# Pairing a minibinder with a strand of salutaridine reductase

The binder covers a surface of salutaridine reductase, from a flowering plant, where a β-strand runs between two largely hydrophobic helical faces. The 68-residue minibinder lays its strand 3 along the target's strand, with its helices and loops on either side.

Target sequence, possibly one domain of the enzyme: MAEFCLKTNFFGVKQVTQALLPLMNLSDSARIVNVSSIYGLLSYITNERTRERIDNIESLTEEGLNEVIQNFLNDFKEGLLEKNGWPASPSAYKMSKAAVNAYTRILAKKYPKFIINCVTPGFVKTDINFNTGVSTPEEGARGPVKLALLPDGSPSGLFYNETELSVF

Starting binder: MPEAEVFSNSLAQLRLPEDDPDAERELIAFAARYMNAVIFANKSPDEITITFVDIDVLDVEDVRRLRR

Folding the sequences together gives this model.
């Protein structure tokens, strides 16, 4: 369960981004938008040291982020999530989205010519959640579309709550 | 009307005329299918090419297509 969430959400985003990077190297006007979740907020990580390690963009590397994720997986296997201050259930989903957010920040710093941001579409009614969301898929698409269409010179490495700039 | 090309369950591409507000509305309707995705937009003087990759159904063949 935990490994599947991280494989799909975090590692899937990495694989796709790595495939797209050669195309971005040929373009001055590229945008990447990573769809994330409000569950990716750093406030869900109650271990202050872990939260600060992820939030320190000057020192955080892709290798360091991978290490944090591996520590999470080890603690998940050992039943130590609560003890070590990882997010409450759904723990793996929350960590996978926090990792997507952190990866977005790492990439934005590494490729300052590109505009690379992440966004939660909100709590959207879908077949997977049995239409328990509060908004339609079209309403949920507005944030991602806004970010895909950002004008040249727009800020990069940010998190949007739907259409509004937010904090990590 | 935006021009759409669907390559697989996870991979689709849409081309839009730049600065057309009707195209934006149609982009939103199309993007409604991609609530867990990576979206790549590449702008040129006349159009925007937008690639959607649905992470939930991504497989090795989709990654291979992107690298081509």
């Amino acid at each position: 369960m935990a490994e599947f969430c991280l494989k799909t959400n975090f590692f899937g985003v990495k694989q796709v981004t790595q495939a797209l990077l050669p195309l971005m190297n040929l373009s001055d006007s590229a945008r990447i938008v990573n769809v994330s979740s409000i569950y990716g907020l750093l406030s869900y990580i109650t271990n202050e040291r872990t939260r600060e390690r992820i939030d320190n963009i000057e020192s955080l590397t892709e290798e360091g982020l991978n290490e944090v994720i591996q520590n999470f997986l080890n603690d998940f296997k050992e039943g130590l999530l609560e003890k070590n201050g990882w997010p409450a259930s759904p723990s793996a989903y929350k960590m996978s989205k926090a990792a997507v957010n952190a990866y977005t920040r790492i990439l934005a710093k590494k490729y300052p010519k590109f505009i690379i941001n992440c966004v939660t579409p909100g709590f959207v009614k879908t077949d997977i959640n049995f239409n328990t969301g509060v908004s339609t898929p079209e309403e949920g698409a507005r944030g991602p579309v806004k970010l895909a269409l950002l004008p040249d010179g727009s800020p990069s490495g940010l998190f949007y709550n739907e259409t509004e700039l937010s904090v990590f | 009307m935006p021009e759409a090309e669907v390559f697989s369950n996870s991979l689709a591409q849409l081309r839009l005329p730049e600065d057309d507000p009707d195209a934006e509305r149609e982009l939103i309707a199309f993007a409604a299918r991609y609530m867990n995705a990576v979206i790549f937009a590449n702008k040129s003087p006349d159009e925007i090419t937008i690639t959607f990759v649905d992470i939930d159904v991504l497989d090795v063949e989709d990654v291979r297509r992107l690298r081509r």

All structures and binding outcomes here are predicted, and none is measured. Each mutant is built on and compared with the reference, the best design so far. Swaps are always in the binder.

## Helix 1 and the paired strand

The first mutant combines A32->L and F40->W. In helix 1, A32 rests against target P137 and E138, while F40, on strand 3, meets target L20, M24 and I32. Predicted affinity decreases sharply. L32 keeps only P137, and W40 has the same partners as before. Either larger side chain may crowd the interface.

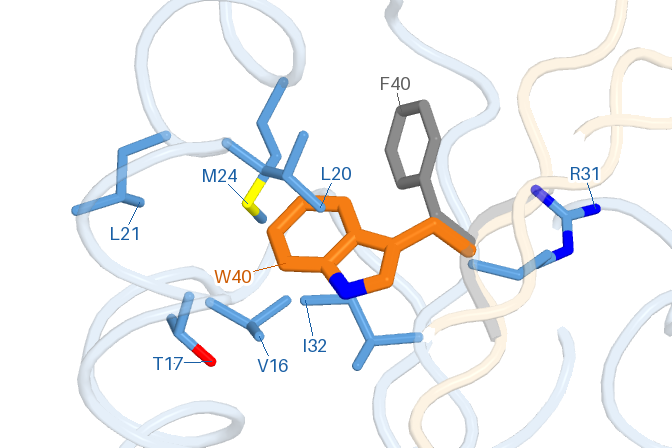
F40->W near target L20, M24 and I32, with the old side chain gray, the new one orange and the target's residues blue. Each close-up shows one of several predicted models, with close polar atoms joined by dashes; the text counts only contacts that most of the models share.

Next come L27->Y, M35->E and V53->L. Binder L27 touches target V145 and L149, the loop residue M35 lies against target P121, V124, G140 and A141, and V53 meets target V16. Predicted affinity is essentially unchanged, so the reference stays. Y27 and L53 keep their partners, while E35 leaves the nonpolar patch for target T126. A new backbone hydrogen bond from binder K43 to target S29 may offset that loss.

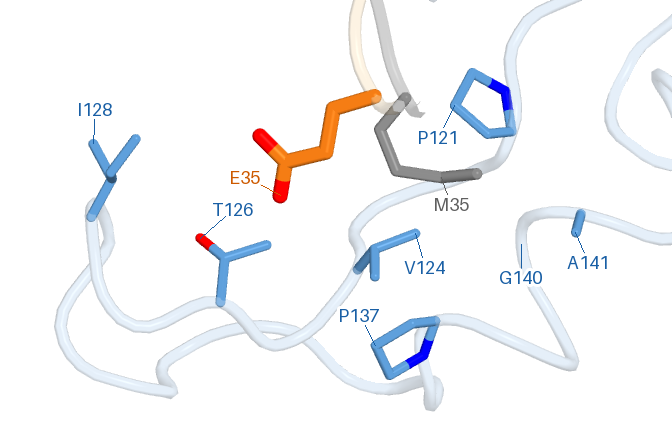
M35->E with target P121, V124, T126, G140 and A141.

A31->S changes a helix residue that grazes target A141 and V145. It comes with A41->F, where alanine touches target A148 and bonds through its backbone to target R31. The mutant matches the reference in silico and is not kept. F41 retains the bond and adds side-chain contact with target R31 and L149, so there seems to be room for a ring.

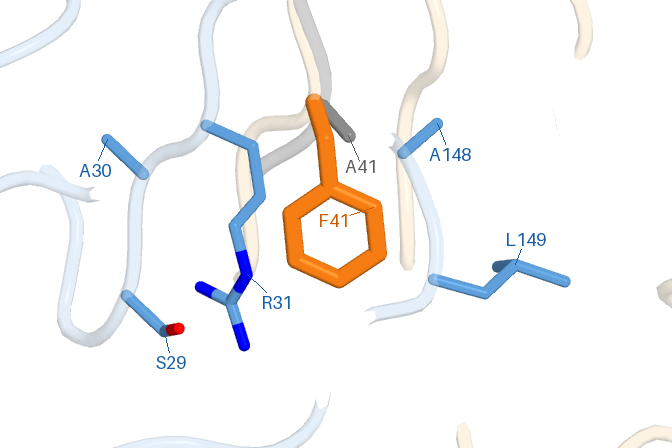
A41->F beside target R31, A148 and L149.

## The loops and the middle of strand 3

I55->L and D56->A alter neighbors in a loop. I55 lies against target T8, G12 and V13, and D56 brushes target T8 and N9. Predicted affinity increases, and this mutant becomes the reference. L55 keeps G12 and V13, and binder K43 gains a backbone bond to target S29. Leucine may fit the helical face better, or removing a charge may make the loop easier to bury.

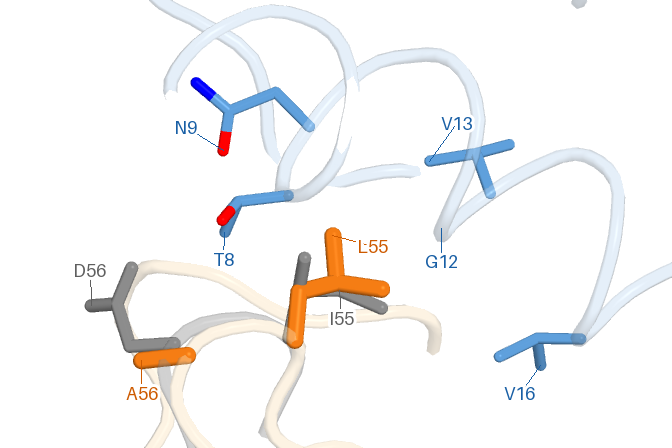
I55->L and D56->A near target T8, N9, G12 and V13.

N36->D replaces a loop amide that hydrogen-bonds to target N9 and K97, while E61->D changes a helix 2 residue with no stable partner. The mutant underperforms badly in silico. D36 forms a salt bridge with K97 but loses N9. Asparagine can both donate and accept hydrogen bonds, whereas aspartate only accepts and is costlier to strip of water, which may explain the loss.

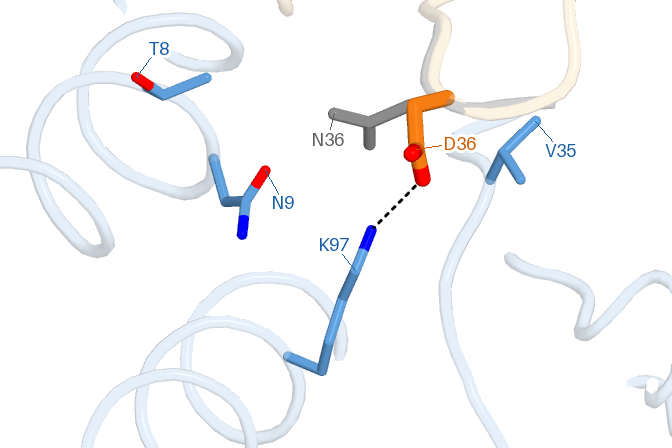
N36->D near target N9 and K97.

The next mutant carries I50->V and L55->Q. I50, on strand 4, only skims target L149, and L55 covers target G12 and V13. Predicted affinity decreases. Neither new residue holds a steady contact, and binder N36 loses its hydrogen bonds. A polar glutamine probably suits this nonpolar patch poorly.

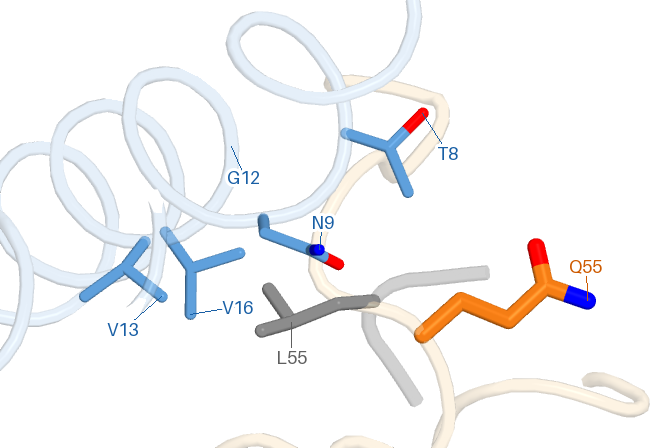
L55->Q near target G12 and V13.

F40->L is paired with R68->I. In the reference, F40 reaches target L20, L23, M24, A30 and I32, while the terminal R68 has no regular partner. Predicted affinity holds level, and the reference stands. L40 keeps L20, L23 and M24, suggesting that this site does not require an aromatic ring.

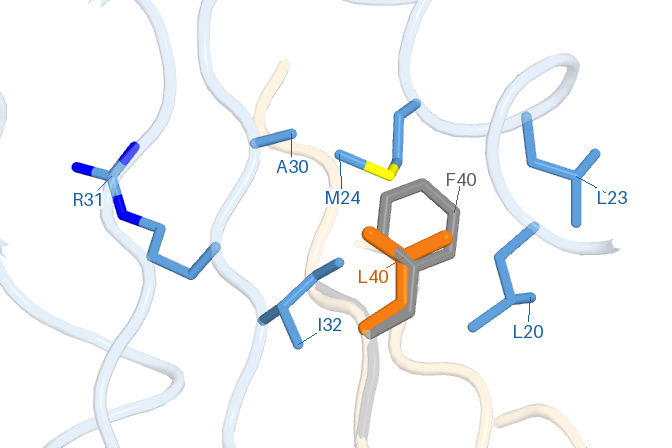
F40->L among target L20, L23, M24, A30 and I32.

N42->T, L55->D and L66->M arrive together. N42 hydrogen-bonds to target S27, L55 sits on target G12 and V13, and L66 touches target L23. There is a large decrease in predicted affinity. T42 touches S27 without bonding, and M66 makes only faint contact. D55 bonds to the backbone of V13, but binder N36 again loses its hydrogen bonds. Burying a charge at 55 is a plausible cost, consistent with the glutamine result.

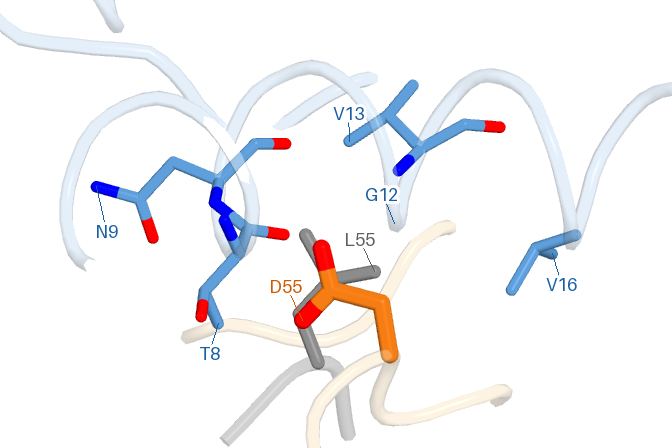
L55->D near target G12 and V13.

Another mutant joins L27->F, F40->A and N42->V. These swaps affect the contact of L27 with target V145 and L149, the hydrophobic cluster around F40, and the bond from N42 to target S27. It ties with the reference in silico and is set aside. A40 retains only target L20, but V42 takes over target L23 and M24, and F27 adds target A148. Hydrophobic coverage can apparently be shared between neighbors on the strand.

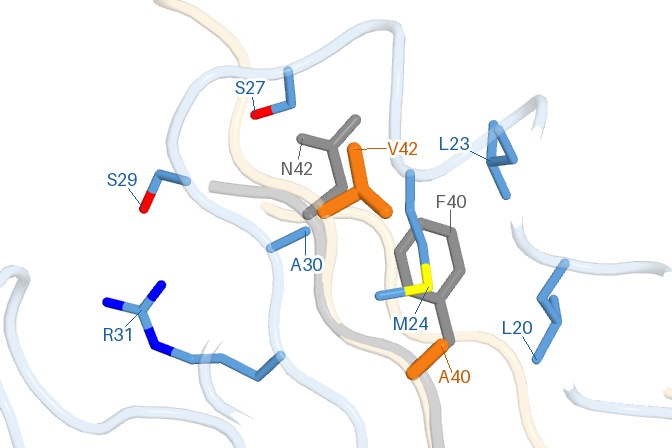
F40->A and N42->V near target L20, L23, M24 and S27.

A37->W alters the residue whose backbone pairs with target V35, and L66->I alters the loop contact with target L23. Predicted affinity decreases steeply. The backbone bond disappears, I66 hardly reaches L23, and binder V38 loses target V13 and V16. The bulky indole probably pries this end of the strand away.

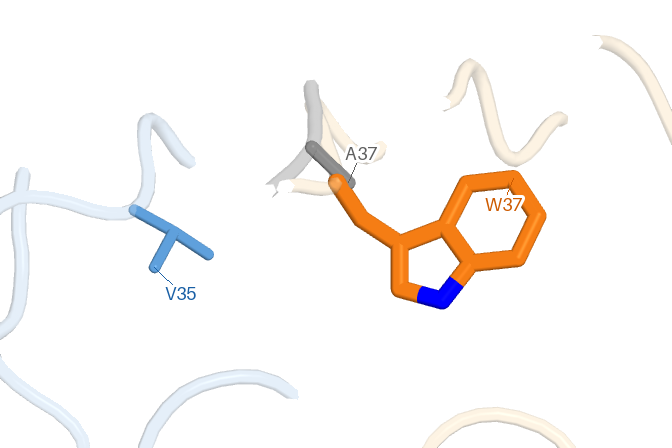
A37->W beside target V35.

## The end of strand 3 and the flanking helices

F30->I, A41->V and S44->R are tested together. Only A41 has steady partners, through its backbone with target R31 and its side chain with target A148. The mutant outperforms the reference in silico and replaces it. V41 keeps both and adds side-chain contact with R31, while binder I39 gains side-chain contact with target V33. Valine favors β-strands and may steady the pairing, although I30 and R44, still without stable partners, could contribute indirectly.

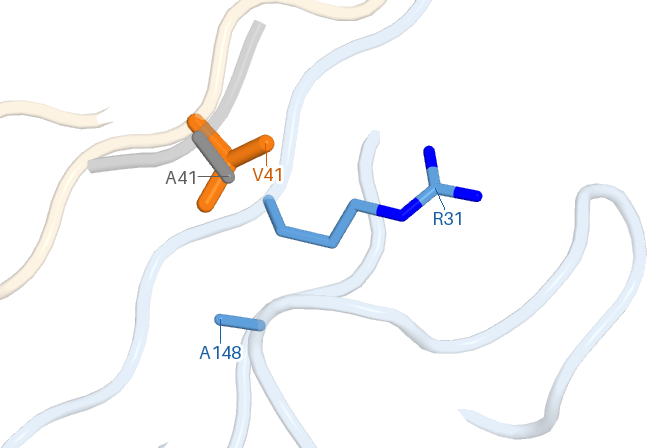
A41->V with target R31 and A148.

The following mutant has K43->P, L58->F and R67->A. K43 bonds through its backbone to target S29 and sits near the like charge of target R31. L58 meets target G12 and V16, and R67 brushes target L23. Predicted affinity decreases. F58 adds target Q15 and A67 touches target P22 and L23, but P43 loses the backbone bond. Proline lacks an amide hydrogen, and the weaker pairing may outweigh any relief from charge repulsion.

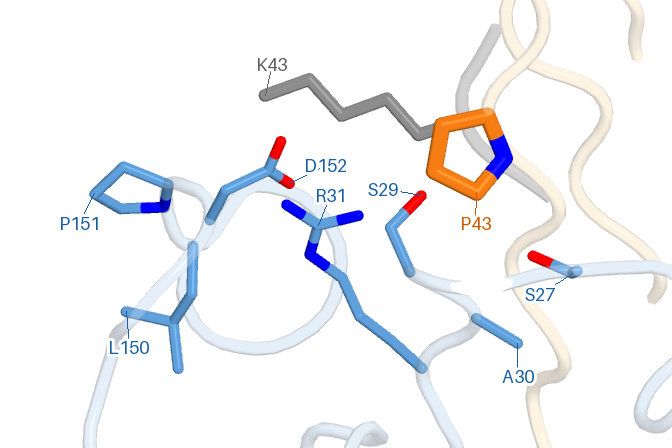
K43->P near target S29 and R31.

N36->D returns with F7->K and A23->R, at strand 1 and helix 1 positions that lack steady contacts. N36 still links target N9 and K97. This combination underperforms in silico. R23 reaches target L149, and D36 again trades the hydrogen bonds for a salt bridge to K97. A repeated loss with different companions points toward the aspartate without proving it responsible.

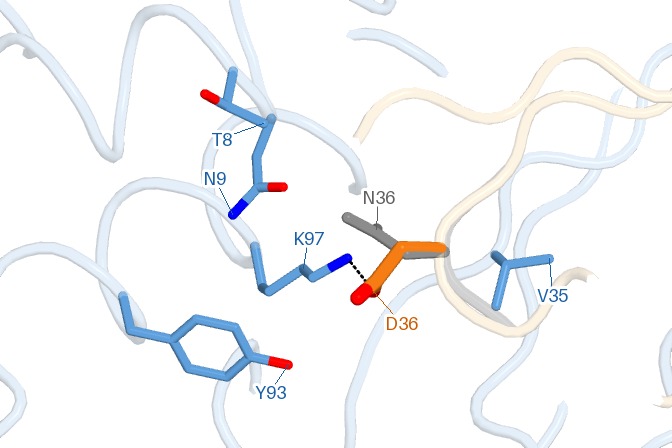
N36->D with target N9, Y93 and K97.

I28->M and A31->V change helix 1, where I28 meets target E138 and V145 and A31 grazes target A141 and V145. With them comes V41->N, at the contact with target R31 and A148. Predicted affinity decreases by a wide margin. M28 shifts toward target A141 and R142, V31 sits against target A141, P144 and V145, and N41 bonds to the backbone of A148. Binder K43, however, loses its backbone bond to target S29. A bulkier helix face or a polar residue at 41 may disturb the strand.

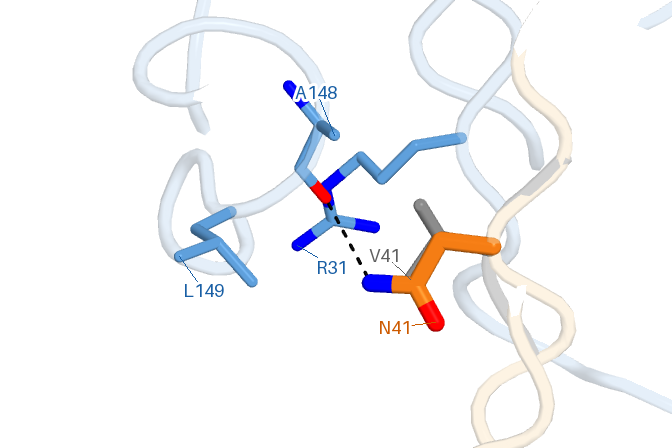
V41->N near target R31, A148 and L149.

L58->F and V63->L enlarge two hydrophobic residues. L58 covers target G12 and V16, and V63, in helix 2, covers target A19 and L20. The mutant underperforms the reference in silico. F58 adds target Q15 and L63 adds V16, but binder F40 changes partners and binder N42 loses its bond to target S27. The added bulk may displace contacts that already fit.

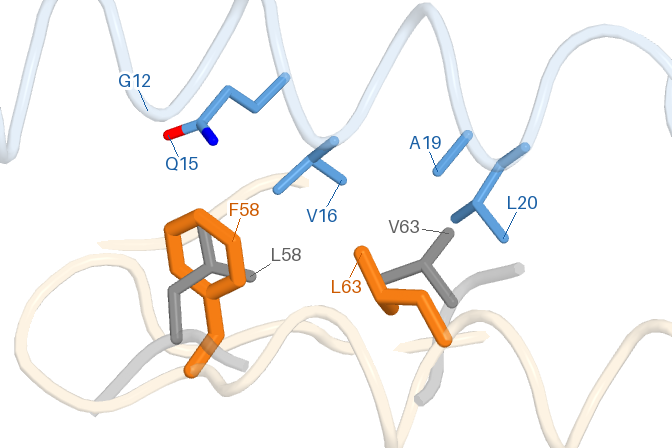
L58->F and V63->L along target G12, Q15, V16, A19 and L20.

I28->L, V38->T and K43->P form the next set. I28 touches target E138 and V145, V38 nestles against target V13 and V16, and K43 pairs with target S29. A severe decrease in predicted affinity follows. T38 makes only glancing contacts, and P43 loses its backbone bond. The hydrogen bonds of binder N36 and A37 also disappear. Threonine resembles valine in shape, but its hydroxyl is probably unwelcome against these nonpolar side chains.

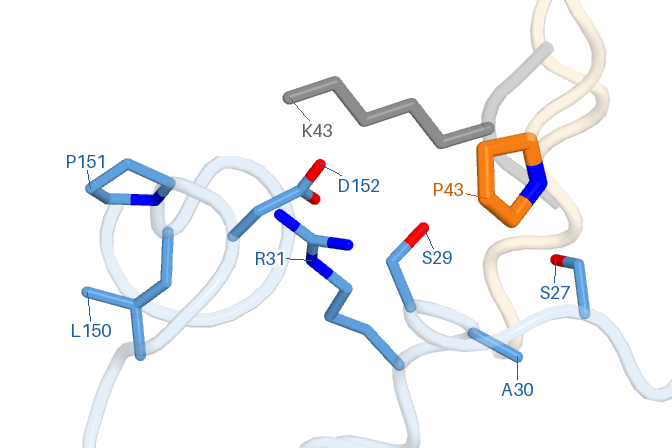
K43->P beside target S27, S29, A30 and R31.

I28->L and K43->P are then tried without V38->T, changing the same contacts with target E138, V145 and S29. Predicted affinity decreases, though less severely. L28 again moves toward target A141 and R142, and P43 touches target S29 and A30 without the backbone bond. The bonds of binder N36 and A37 survive. Because the two mutants differ only at position 38, the extra loss can be assigned to V38->T.

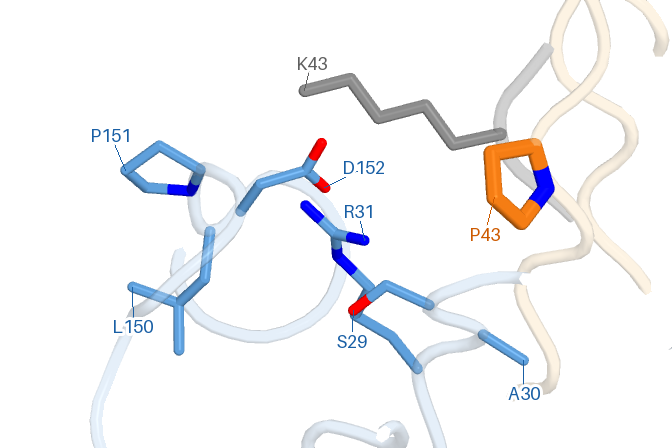
K43->P near target S29, A30 and R31.

## The whole interface

The best design carries F30->I, A41->V, S44->R, I55->L and D56->A. It far outperforms the starting binder in silico, and its interface is predicted with confidence.

Final binder: MPEAEVFSNSLAQLRLPEDDPDAERELIAIAARYMNAVIFVNKRPDEITITFVDLAVLDVEDVRRLRR

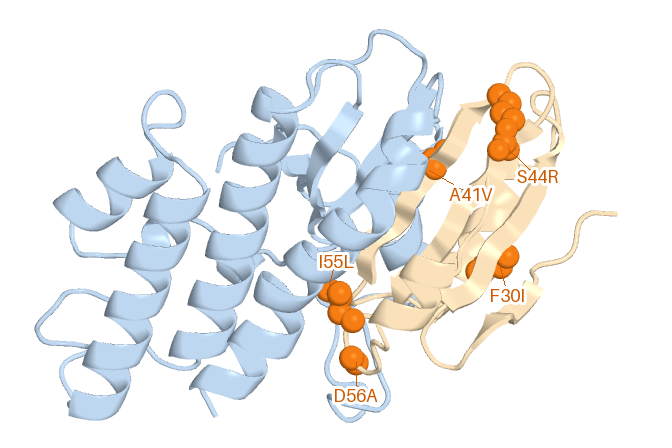
The final complex, with the target pale blue, the binder pale orange and the side chains that differ from the start as orange spheres.

The predictions favor an unbroken strand, with binder positions 37, 39, 41 and 43 bonded to the backbone of target V35, V33, R31 and S29. Along it they favor a small residue at 37, a nonpolar valine at 38 and a hydrophobic residue such as valine at 41. Just before the strand, asparagine at 36 links target N9 and K97. The patch around target L20, L23 and M24 accepts phenylalanine or leucine at 40, or alanine accompanied by valine at 42.

On the flanks, the favored design places L55, L58 and V63 against the target helix that runs through G12, V16 and L20, and L27, I28 and A32 against the helix spanning target P137 to L149.

The clearest swap to avoid is threonine at 38. Designs also fare worse in silico with aspartate at 36, tryptophan at 37 or 40, asparagine at 41, proline at 43, a polar residue at 55 or phenylalanine at 58, although each of these is seen only alongside other swaps.